# Mutating a minibinder against TsaE

The target was the tRNA threonylcarbamoyladenosine biosynthesis protein TsaE, from unclassified Verrucomicrobiota.

Target sequence: MPPDFIPSIFYSSSVEETLAIASKIVKSIAARGIISLEGPLGAGKTHFVKGVARALEIDEEVTSPTFTLLQIYGSENNRLYHFDFYRFHEECEAADLGLEDYFAKNLTIIEWGDKFPSLLPPETIRVIITPLENGVRTITLTSEKKIYAPSCS

Starting binder: MVDELSDEELEEMIRDLLRNVRDPDQRKFVRRAGRRLLRHRGESIFIVLLELRRRVMRKVERERQ

Here is the predicted structure of the unmutated complex.
């Protein structure tokens, strides 16, 4: 029997819906992998990450790492690596930091990941948040493989 | 602003930060960022280390109470 896959497009009309969609996506990938989180300024990328942290049961306050480049949350069992490439202008700045060391671990989320696509491995899941009218967002998943919802009994 | 500090002052900032960072992944990040800062003196990496230091010191103070 083919497993159900999660939709490639979600609609969110509130911060709480964005959090819930992020939690569903993280559970579908077993809290492992690399997410490139894309969309214009103010689209809700950091709210998406708060939803990821909720699914991981991370108790720490999640804020954008725009100025720190990287924030590490959680423990060994639920670790989240949260990057933000917004302030960097040259790929070599990011490359010299050895970011690939974080990609094979628990879960990595990179805000503005499309700024340096050559740094991202091919298994990266692209999550694109696009504002529509009246506060609605689409949240679109693009990956080389279909992403399946966990099996239900 | 990074050009207003000597190499010795930058090295002390990095060393001080490492005294308060325990996570191996965070320590590796700090060492690499510090090395790049000393080599290139880029303002972006300087701000990264300053803000990280602020957050680390706030977390350390919270844990002491």
């Amino acid at each position: 029997m083919p497993p159900d896959f999660i939709p490639s497009i979600f609609y969110s009309s509130s911060v709480e819906e964005t959090l819930a969609i992020a939690s569903k996506i993280v559970k579908s990938i077993a809290a492992r992998g690399i997410i490139s989180l894309e969309g214009p300024l103010g689209a809700g990328k950091t709210h998406f990450v708060k939803g990821v942290a909720r699914a991981l049961e991370i108790d720490e306050e999640v804020t954008s790492p725009t100025f720190t480049l990287l924030q590490i949350y959680g423990s060994e069992n639920n670790r989240l690596y949260h990057f933000d490439f917004y302030r960097f202008h040259e790929e070599c700045e990011a490359a010299d930091l050895g970011l690939e060391d974080y990609f094979a671990k628990n879960l990595t989320i990179i805000e503005w990941g499309d700024k340096f696509p050559s740094l991202l491995p091919p298994e990266t899941i692209r999550v694109i948040i696009t504002p529509l009218e009246n506060g609605v967002r689409t949240i679109t998943l693009t990956s080389e493989k279909k992403i399946y919802a966990p099996s239900c009994s | 602003m990074v050009d207003e500090l000597s190499d010795e002052e930058l090295e002390e900032m990095i060393r001080d930060l490492l005294r308060n960072v325990r996570d191996p992944d965070q320590r590796k990040f700090v060492r690499r960022a510090g090395r790049r800062l000393l080599r290139h003196r880029g303002e972006s990496i300087f701000i990264v280390l300053l803000e990280l230091r602020r957050r680390v010191m706030r977390k350390v103070e919270r844990e002491r109470q």

Every structure here was predicted, and every binding outcome was inferred from those predictions rather than measured.

## Round 1: R32T and V48S

The first round paired R32T in binder helix 2 with V48S in helix 3. Arg32 had formed a salt bridge with target Asp101, touched Leu97 and hydrogen-bonded to the backbone of Leu97 and Gly98. Val48 had rested against target Thr68, Leu69 and Phe88.

Computed binding went up, and the double mutant became the running best. Thr32 kept only the Leu97 contact, while Ser48 touched Thr68 and Leu69 and hydrogen-bonded to the Thr68 backbone. Smaller side chains may have fitted more easily, but neither mutation could be credited alone.

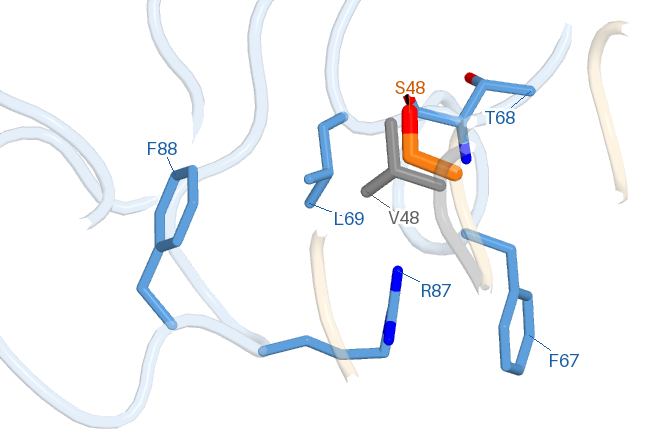
V48S, with the old side chain in gray, the new one in orange and target residues, including Thr68, Leu69 and Phe88, in blue. In every panel, a dashed line is a polar contact in that particular model; the text goes by what most predictions agree on, which may be fewer bonds.

## Round 2: S48R

S48R put a long, positive side chain in place of the serine lying against target Thr68 and Leu69.

The variant ranked far lower and could not be placed reliably on the target. Arginine was probably too large for a position so close to the target's backbone.

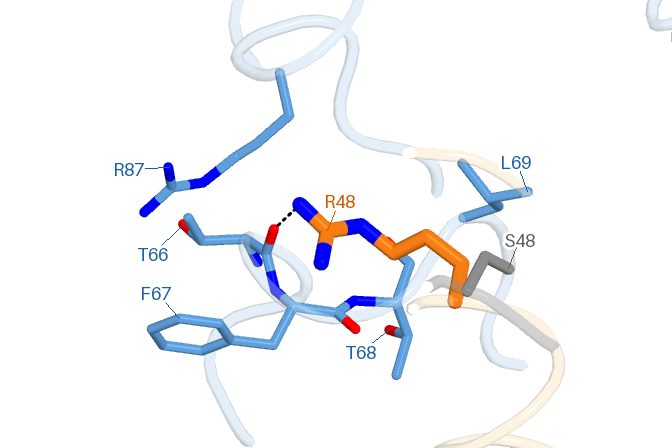
S48R beside target Phe67, Thr68, Leu69 and Arg87.

## Round 3: D23W

Asp23, in a binder loop, had formed a salt bridge with target Arg79. D23W exchanged it for a large aromatic residue.

Computed binding fell sharply, and no dependable model of the complex emerged. The lost charge pair was a likely cause, though the added bulk may have contributed.

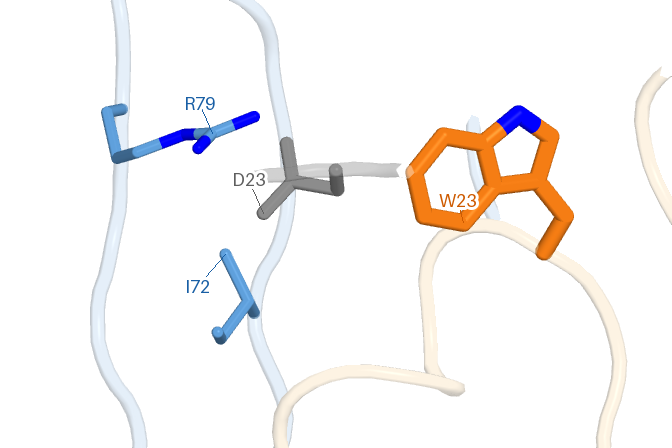
D23W, overlaid on the earlier design's pose, near target Ile72 and Arg79.

## Round 4: D25K and R55M

D25K reversed the charge of a helix 2 aspartate that had paired with target Arg79 and hydrogen-bonded to Tyr81. R55M replaced a helix 3 arginine that had touched target Thr68 and hydrogen-bonded to Gln71.

This pair was predicted to bind far worse, with no clear binding orientation. Lysine may have repelled Arg79, and methionine lacked arginine's hydrogen-bond donors, but the two effects could not be separated.

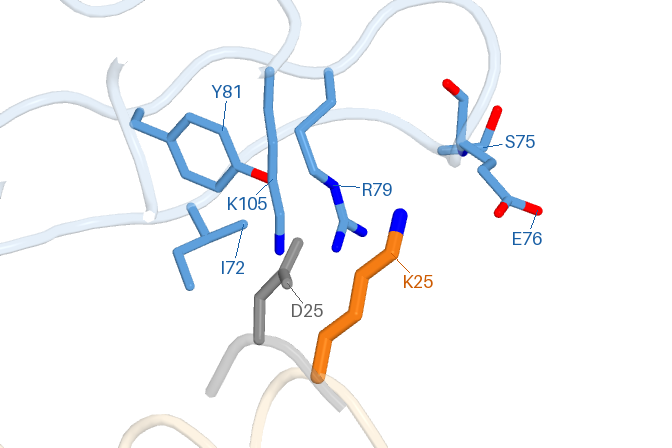
D25K, superimposed on the earlier design's pose, with target Glu76, Arg79, Tyr81 and Lys105.

## Round 5: S44V

S44V placed a branched, nonpolar residue in binder helix 3, where Ser44 had made hydrogen bonds with target Arg87.

The design ranked higher and became the running best. Val44 kept a backbone hydrogen bond to Arg87 and nestled against target Leu69, Arg87 and Phe88, while binder Ile45 gained contact with target Leu97. Valine probably covered this largely hydrophobic patch better than serine had.

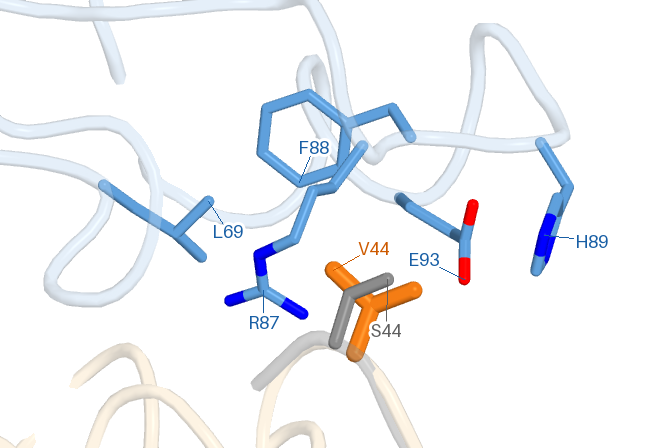
S44V among target Leu69, Arg87, Phe88 and His89.

## Round 6: I47E

Binder Ile47 had leaned on target Arg87 from helix 3. I47E made this position acidic.

Computed binding stayed about level, and the mutation was not kept. Glu47 did form a salt bridge with Arg87, but the cost of pulling water away from both charges may have cancelled the benefit.

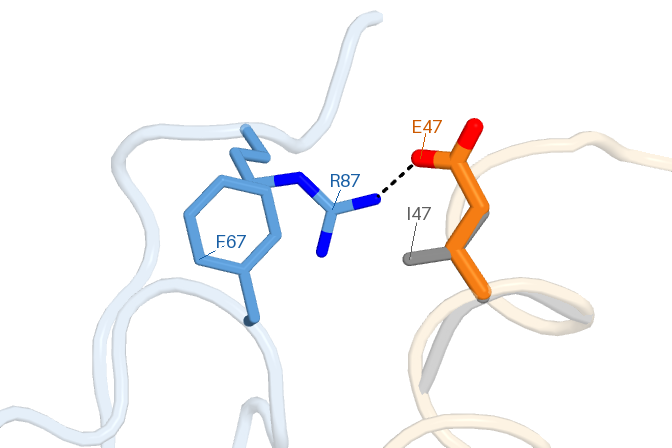
I47E next to target Phe67 and Arg87.

## Round 7: T32S

T32S removed a methyl group from binder Thr32, which had touched target Leu97 from helix 2.

The ranking was essentially unchanged, so threonine stayed. Ser32 still reached Leu97, suggesting that the methyl group added little.

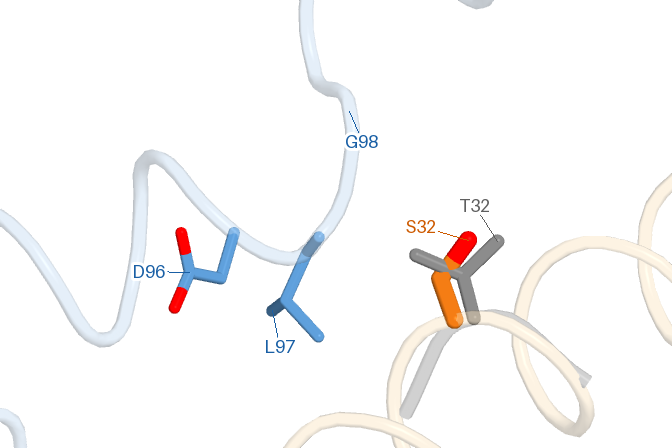
T32S alongside target Asp96, Leu97 and Gly98.

## Round 8: A33W and I47E

A33W enlarged a helix 2 alanine that had only grazed target Leu97. With it came I47E, again replacing the isoleucine against target Arg87.

Computed binding went down steeply. Trp33 contacted target Leu69 and Leu97, and Glu47 paired with Arg87, but binder Thr32 lost target Leu97 and binder Arg36 lost target Glu93. Since I47E alone had been neutral, the tryptophan was the likelier cause, perhaps by wedging helix 2 away from the surface.

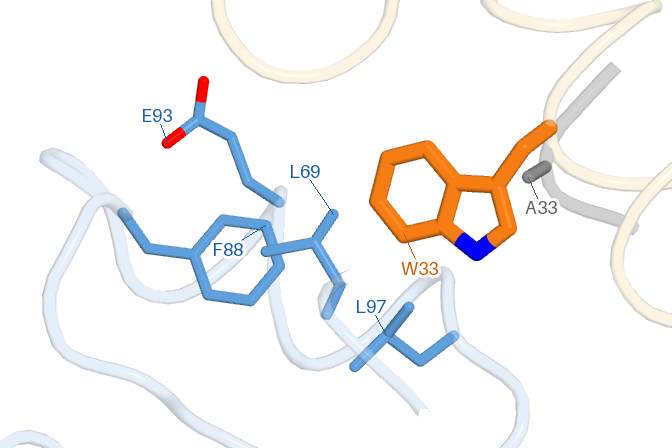
A33W facing target Leu69, Phe88, Glu93 and Leu97.

## Round 9: D25N

D25N swapped an acid for an amide of similar size. Binder Asp25 had made a salt bridge with target Arg79 and had both touched and hydrogen-bonded to Tyr81.

The variant was predicted to bind much worse. Asn25 preserved the Tyr81 interactions but lost the salt bridge. Because the shape had hardly changed, this pointed to the negative charge as the feature that mattered.

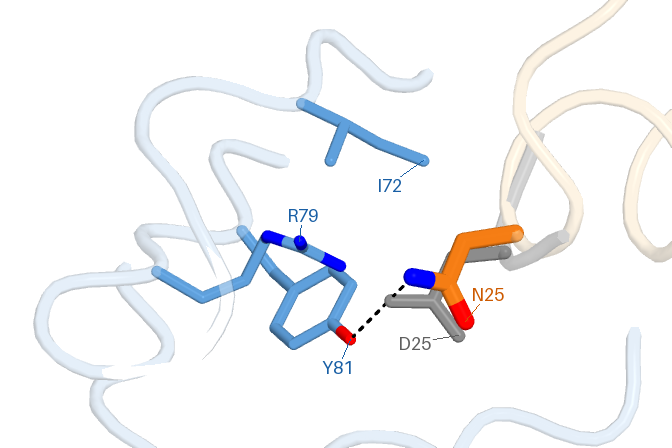
D25N with target Ile72, Arg79 and Tyr81.

## Round 10: F29E

Phe29, in binder helix 2, had lain against target Leu70 and Leu97. F29E replaced its ring with a carboxylate.

The design ranked far below the running best, and its position on the target became uncertain. The leucines offered nothing to pair with a charge, so glutamate probably removed hydrophobic packing while being costly to bury.

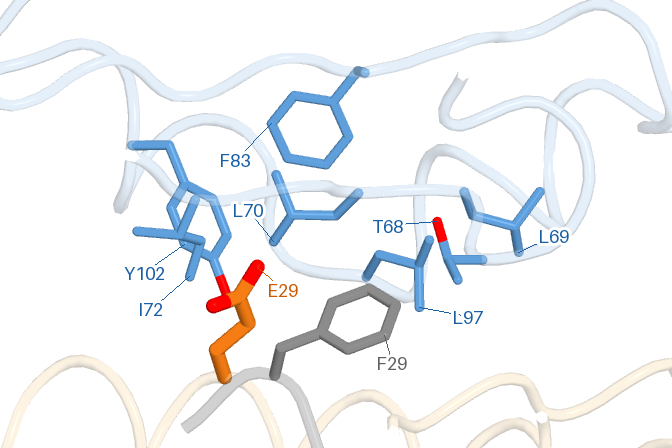
F29E, laid over the earlier design's pose, near target Leu69, Leu70 and Leu97.

## Round 11: R55Y

R55Y introduced an aromatic ring into helix 3. In the running best, binder Arg55 had hydrogen-bonded to target Thr63 and rested on Thr68.

Computed binding dropped heavily, leaving no trustworthy arrangement of the two chains. A rigid tyrosine may have been unable to reproduce arginine's flexible reach to these polar residues.

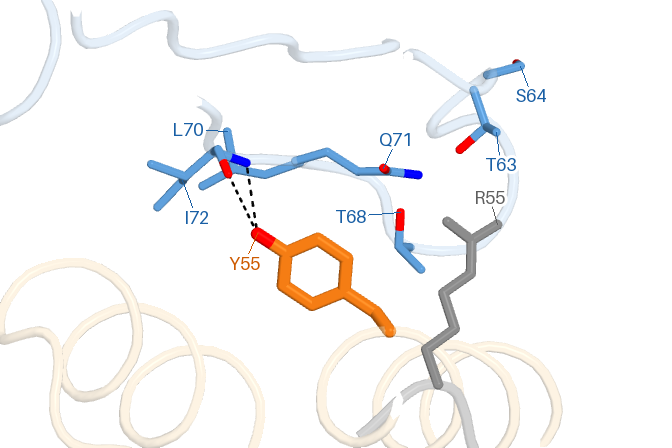
R55Y near target Thr63, Ser64, Thr68 and Gln71.

## Round 12: G42S

G42S added a small polar side chain in the binder loop between helices 2 and 3. Gly42 had made no consistent contact with the target.

This design was predicted to bind better and took over as the running best. Ser42 hydrogen-bonded to target Glu93. Binder Arg36 also gained a salt bridge with target Glu90, and binder Val44 reached target His89, although binder Ile45 lost its packing against target Leu97. The serine may have helped anchor the loop beside this acidic stretch.

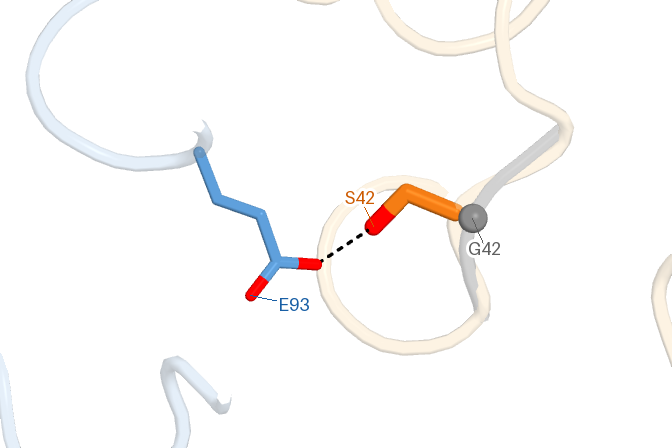
G42S opposite target Glu93.

## Round 13: V44D and S48T

V44D put a charge where binder Val44 had contacted target Leu69, Arg87, Phe88 and His89. S48T added a methyl group to the serine bonded to the backbone of target Thr68.

Together they ranked much lower. Asp44 formed a salt bridge with Arg87 but gave up valine's packing, and Thr48 hydrogen-bonded to target Arg87 and the Phe67 backbone. Binder Ser42 lost target Glu93, and binder Arg36 lost target Glu90 and Cys92. The new polar bonds probably did not repay these losses, though neither mutation was tested alone.

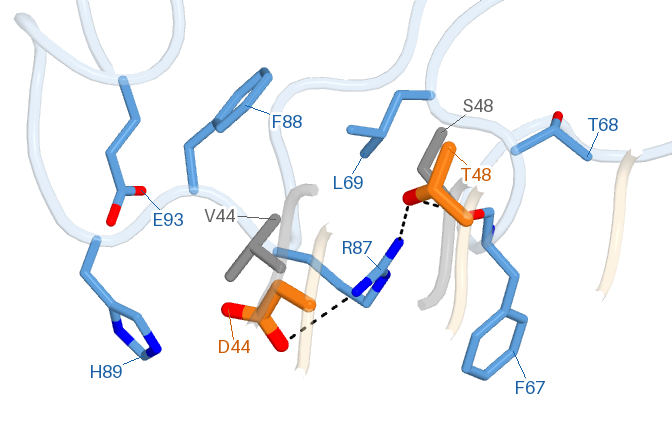
V44D and S48T with target Phe67, Thr68, Leu69, Arg87 and Phe88.

## Round 14: I45E

I45E changed a helix 3 isoleucine that had made only light contact with target Leu69, Phe88 and Leu97.

A large fall in computed binding followed. Glu45 merely brushed Leu97, and binder Arg36 lost target Glu90, Cys92 and Glu93 while gaining Leu97. Binder Asp25 and Phe29 picked up target Tyr102 and Leu69, respectively. A charge in these nonpolar surroundings probably disturbed the fit, even though the original contacts had been faint.

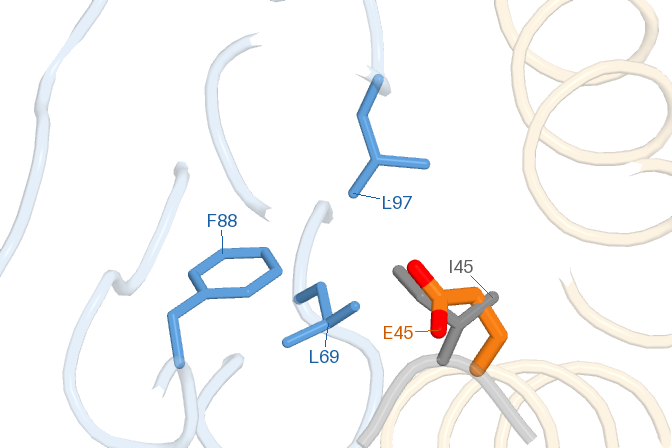
I45E amid target Leu69, Phe88 and Leu97.

## Round 15: S48A

S48A took the hydroxyl off binder Ser48, which had touched target Thr68 and Leu69 and hydrogen-bonded to the Thr68 backbone.

The variant was predicted to bind about as well and was not carried forward. Ala48 kept the packing without the hydrogen bond. Among other shifts, binder Arg39 paired with target Asp96, while binder Arg36 lost target Glu90. Small size appeared to matter more at position 48 than the hydroxyl did.

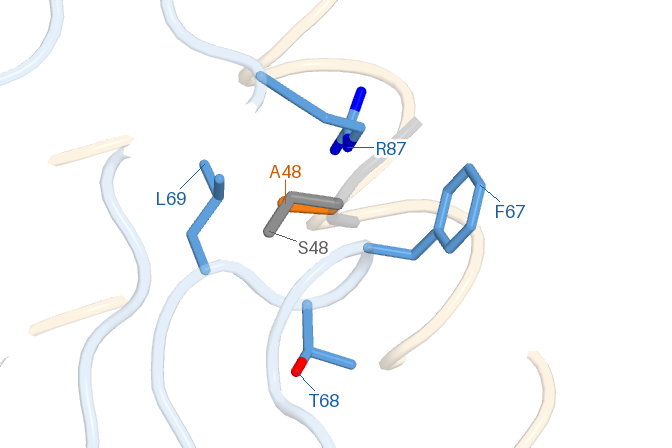
S48A against target Phe67, Thr68, Leu69 and Arg87.

## Round 16: D23M

D23M substituted a flexible, uncharged side chain for the binder loop aspartate paired with target Arg79.

It ranked far lower, and the prediction did not settle on a bound position. Methionine and tryptophan, despite their different shapes, had fared alike here, which implicated the missing negative charge.

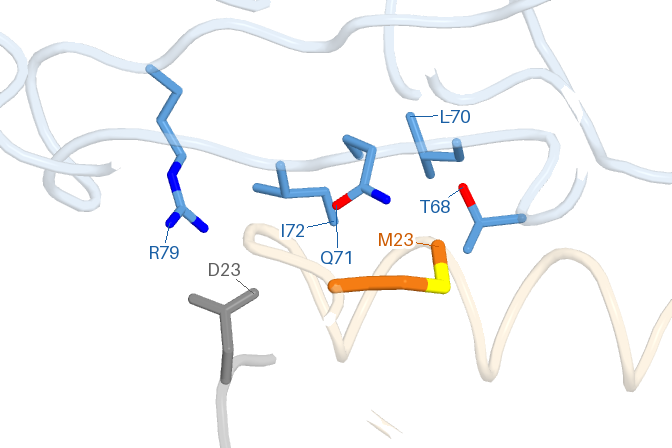
D23M, placed on the earlier design's pose, with target Gln71, Ile72 and Arg79.

## Round 17: E51K

Binder Glu51 had contacted target Thr68 from helix 3. E51K reversed its charge.

Computed binding went down. Lys51 touched target Phe67 and Thr68, and binder Ile47 also reached Phe67, but binder Arg36 and Val44 lost target Glu90 and His89, respectively. Glu51 had made no salt bridge, so the local contacts did not clearly explain the decline.

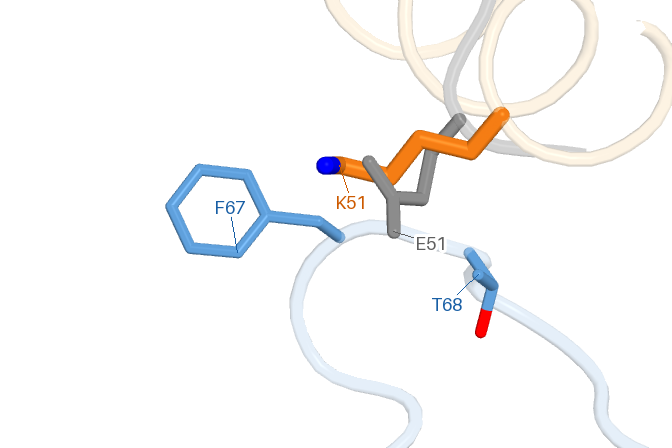
E51K beside target Phe67 and Thr68.

## The final design

The overall best came from round 12 and carried R32T, G42S, V44 from S44V, and V48S. It was predicted to bind far better than the starting design, and its interface was modelled with confidence.

Final sequence: MVDELSDEELEEMIRDLLRNVRDPDQRKFVRTAGRRLLRHRSEVIFISLLELRRRVMRKVERERQ

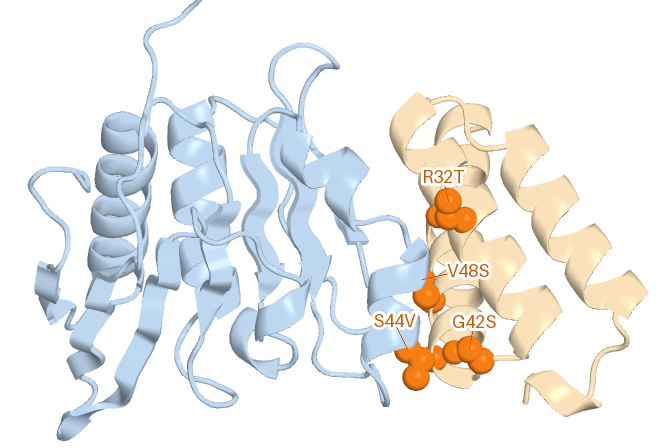
The whole final complex, with the target in pale blue, the binder in pale orange and the side chains that differ from the start as orange spheres.

## What TsaE wanted from a binder

The predictions favored aspartates at binder positions 23 and 25, both paired with target Arg79. They also favored nonpolar residues over the target's hydrophobic surface: binder Phe29 against target Leu70 and Leu97, and binder Val44 against target Leu69 and Phe88, with binder Ile45 nearby.

Small side chains suited binder positions 32 (threonine or serine), 33 (alanine) and 48 (serine or alanine). Among polar residues, the predictions preferred binder Ser42 for target Glu93, binder Arg55 for target Thr63, and glutamate over lysine at binder position 51. Binder Arg36 bridged target Glu90 and Asp96, but was never varied.

The changes to avoid, by these predictions, were removing the negative charge at binder position 23 or 25, putting acids at 29, 45 and possibly 44, placing tyrosine at 55, and adding bulk at 48 or probably 33. An extra salt bridge to target Arg87 brought no predicted gain in any design that made one.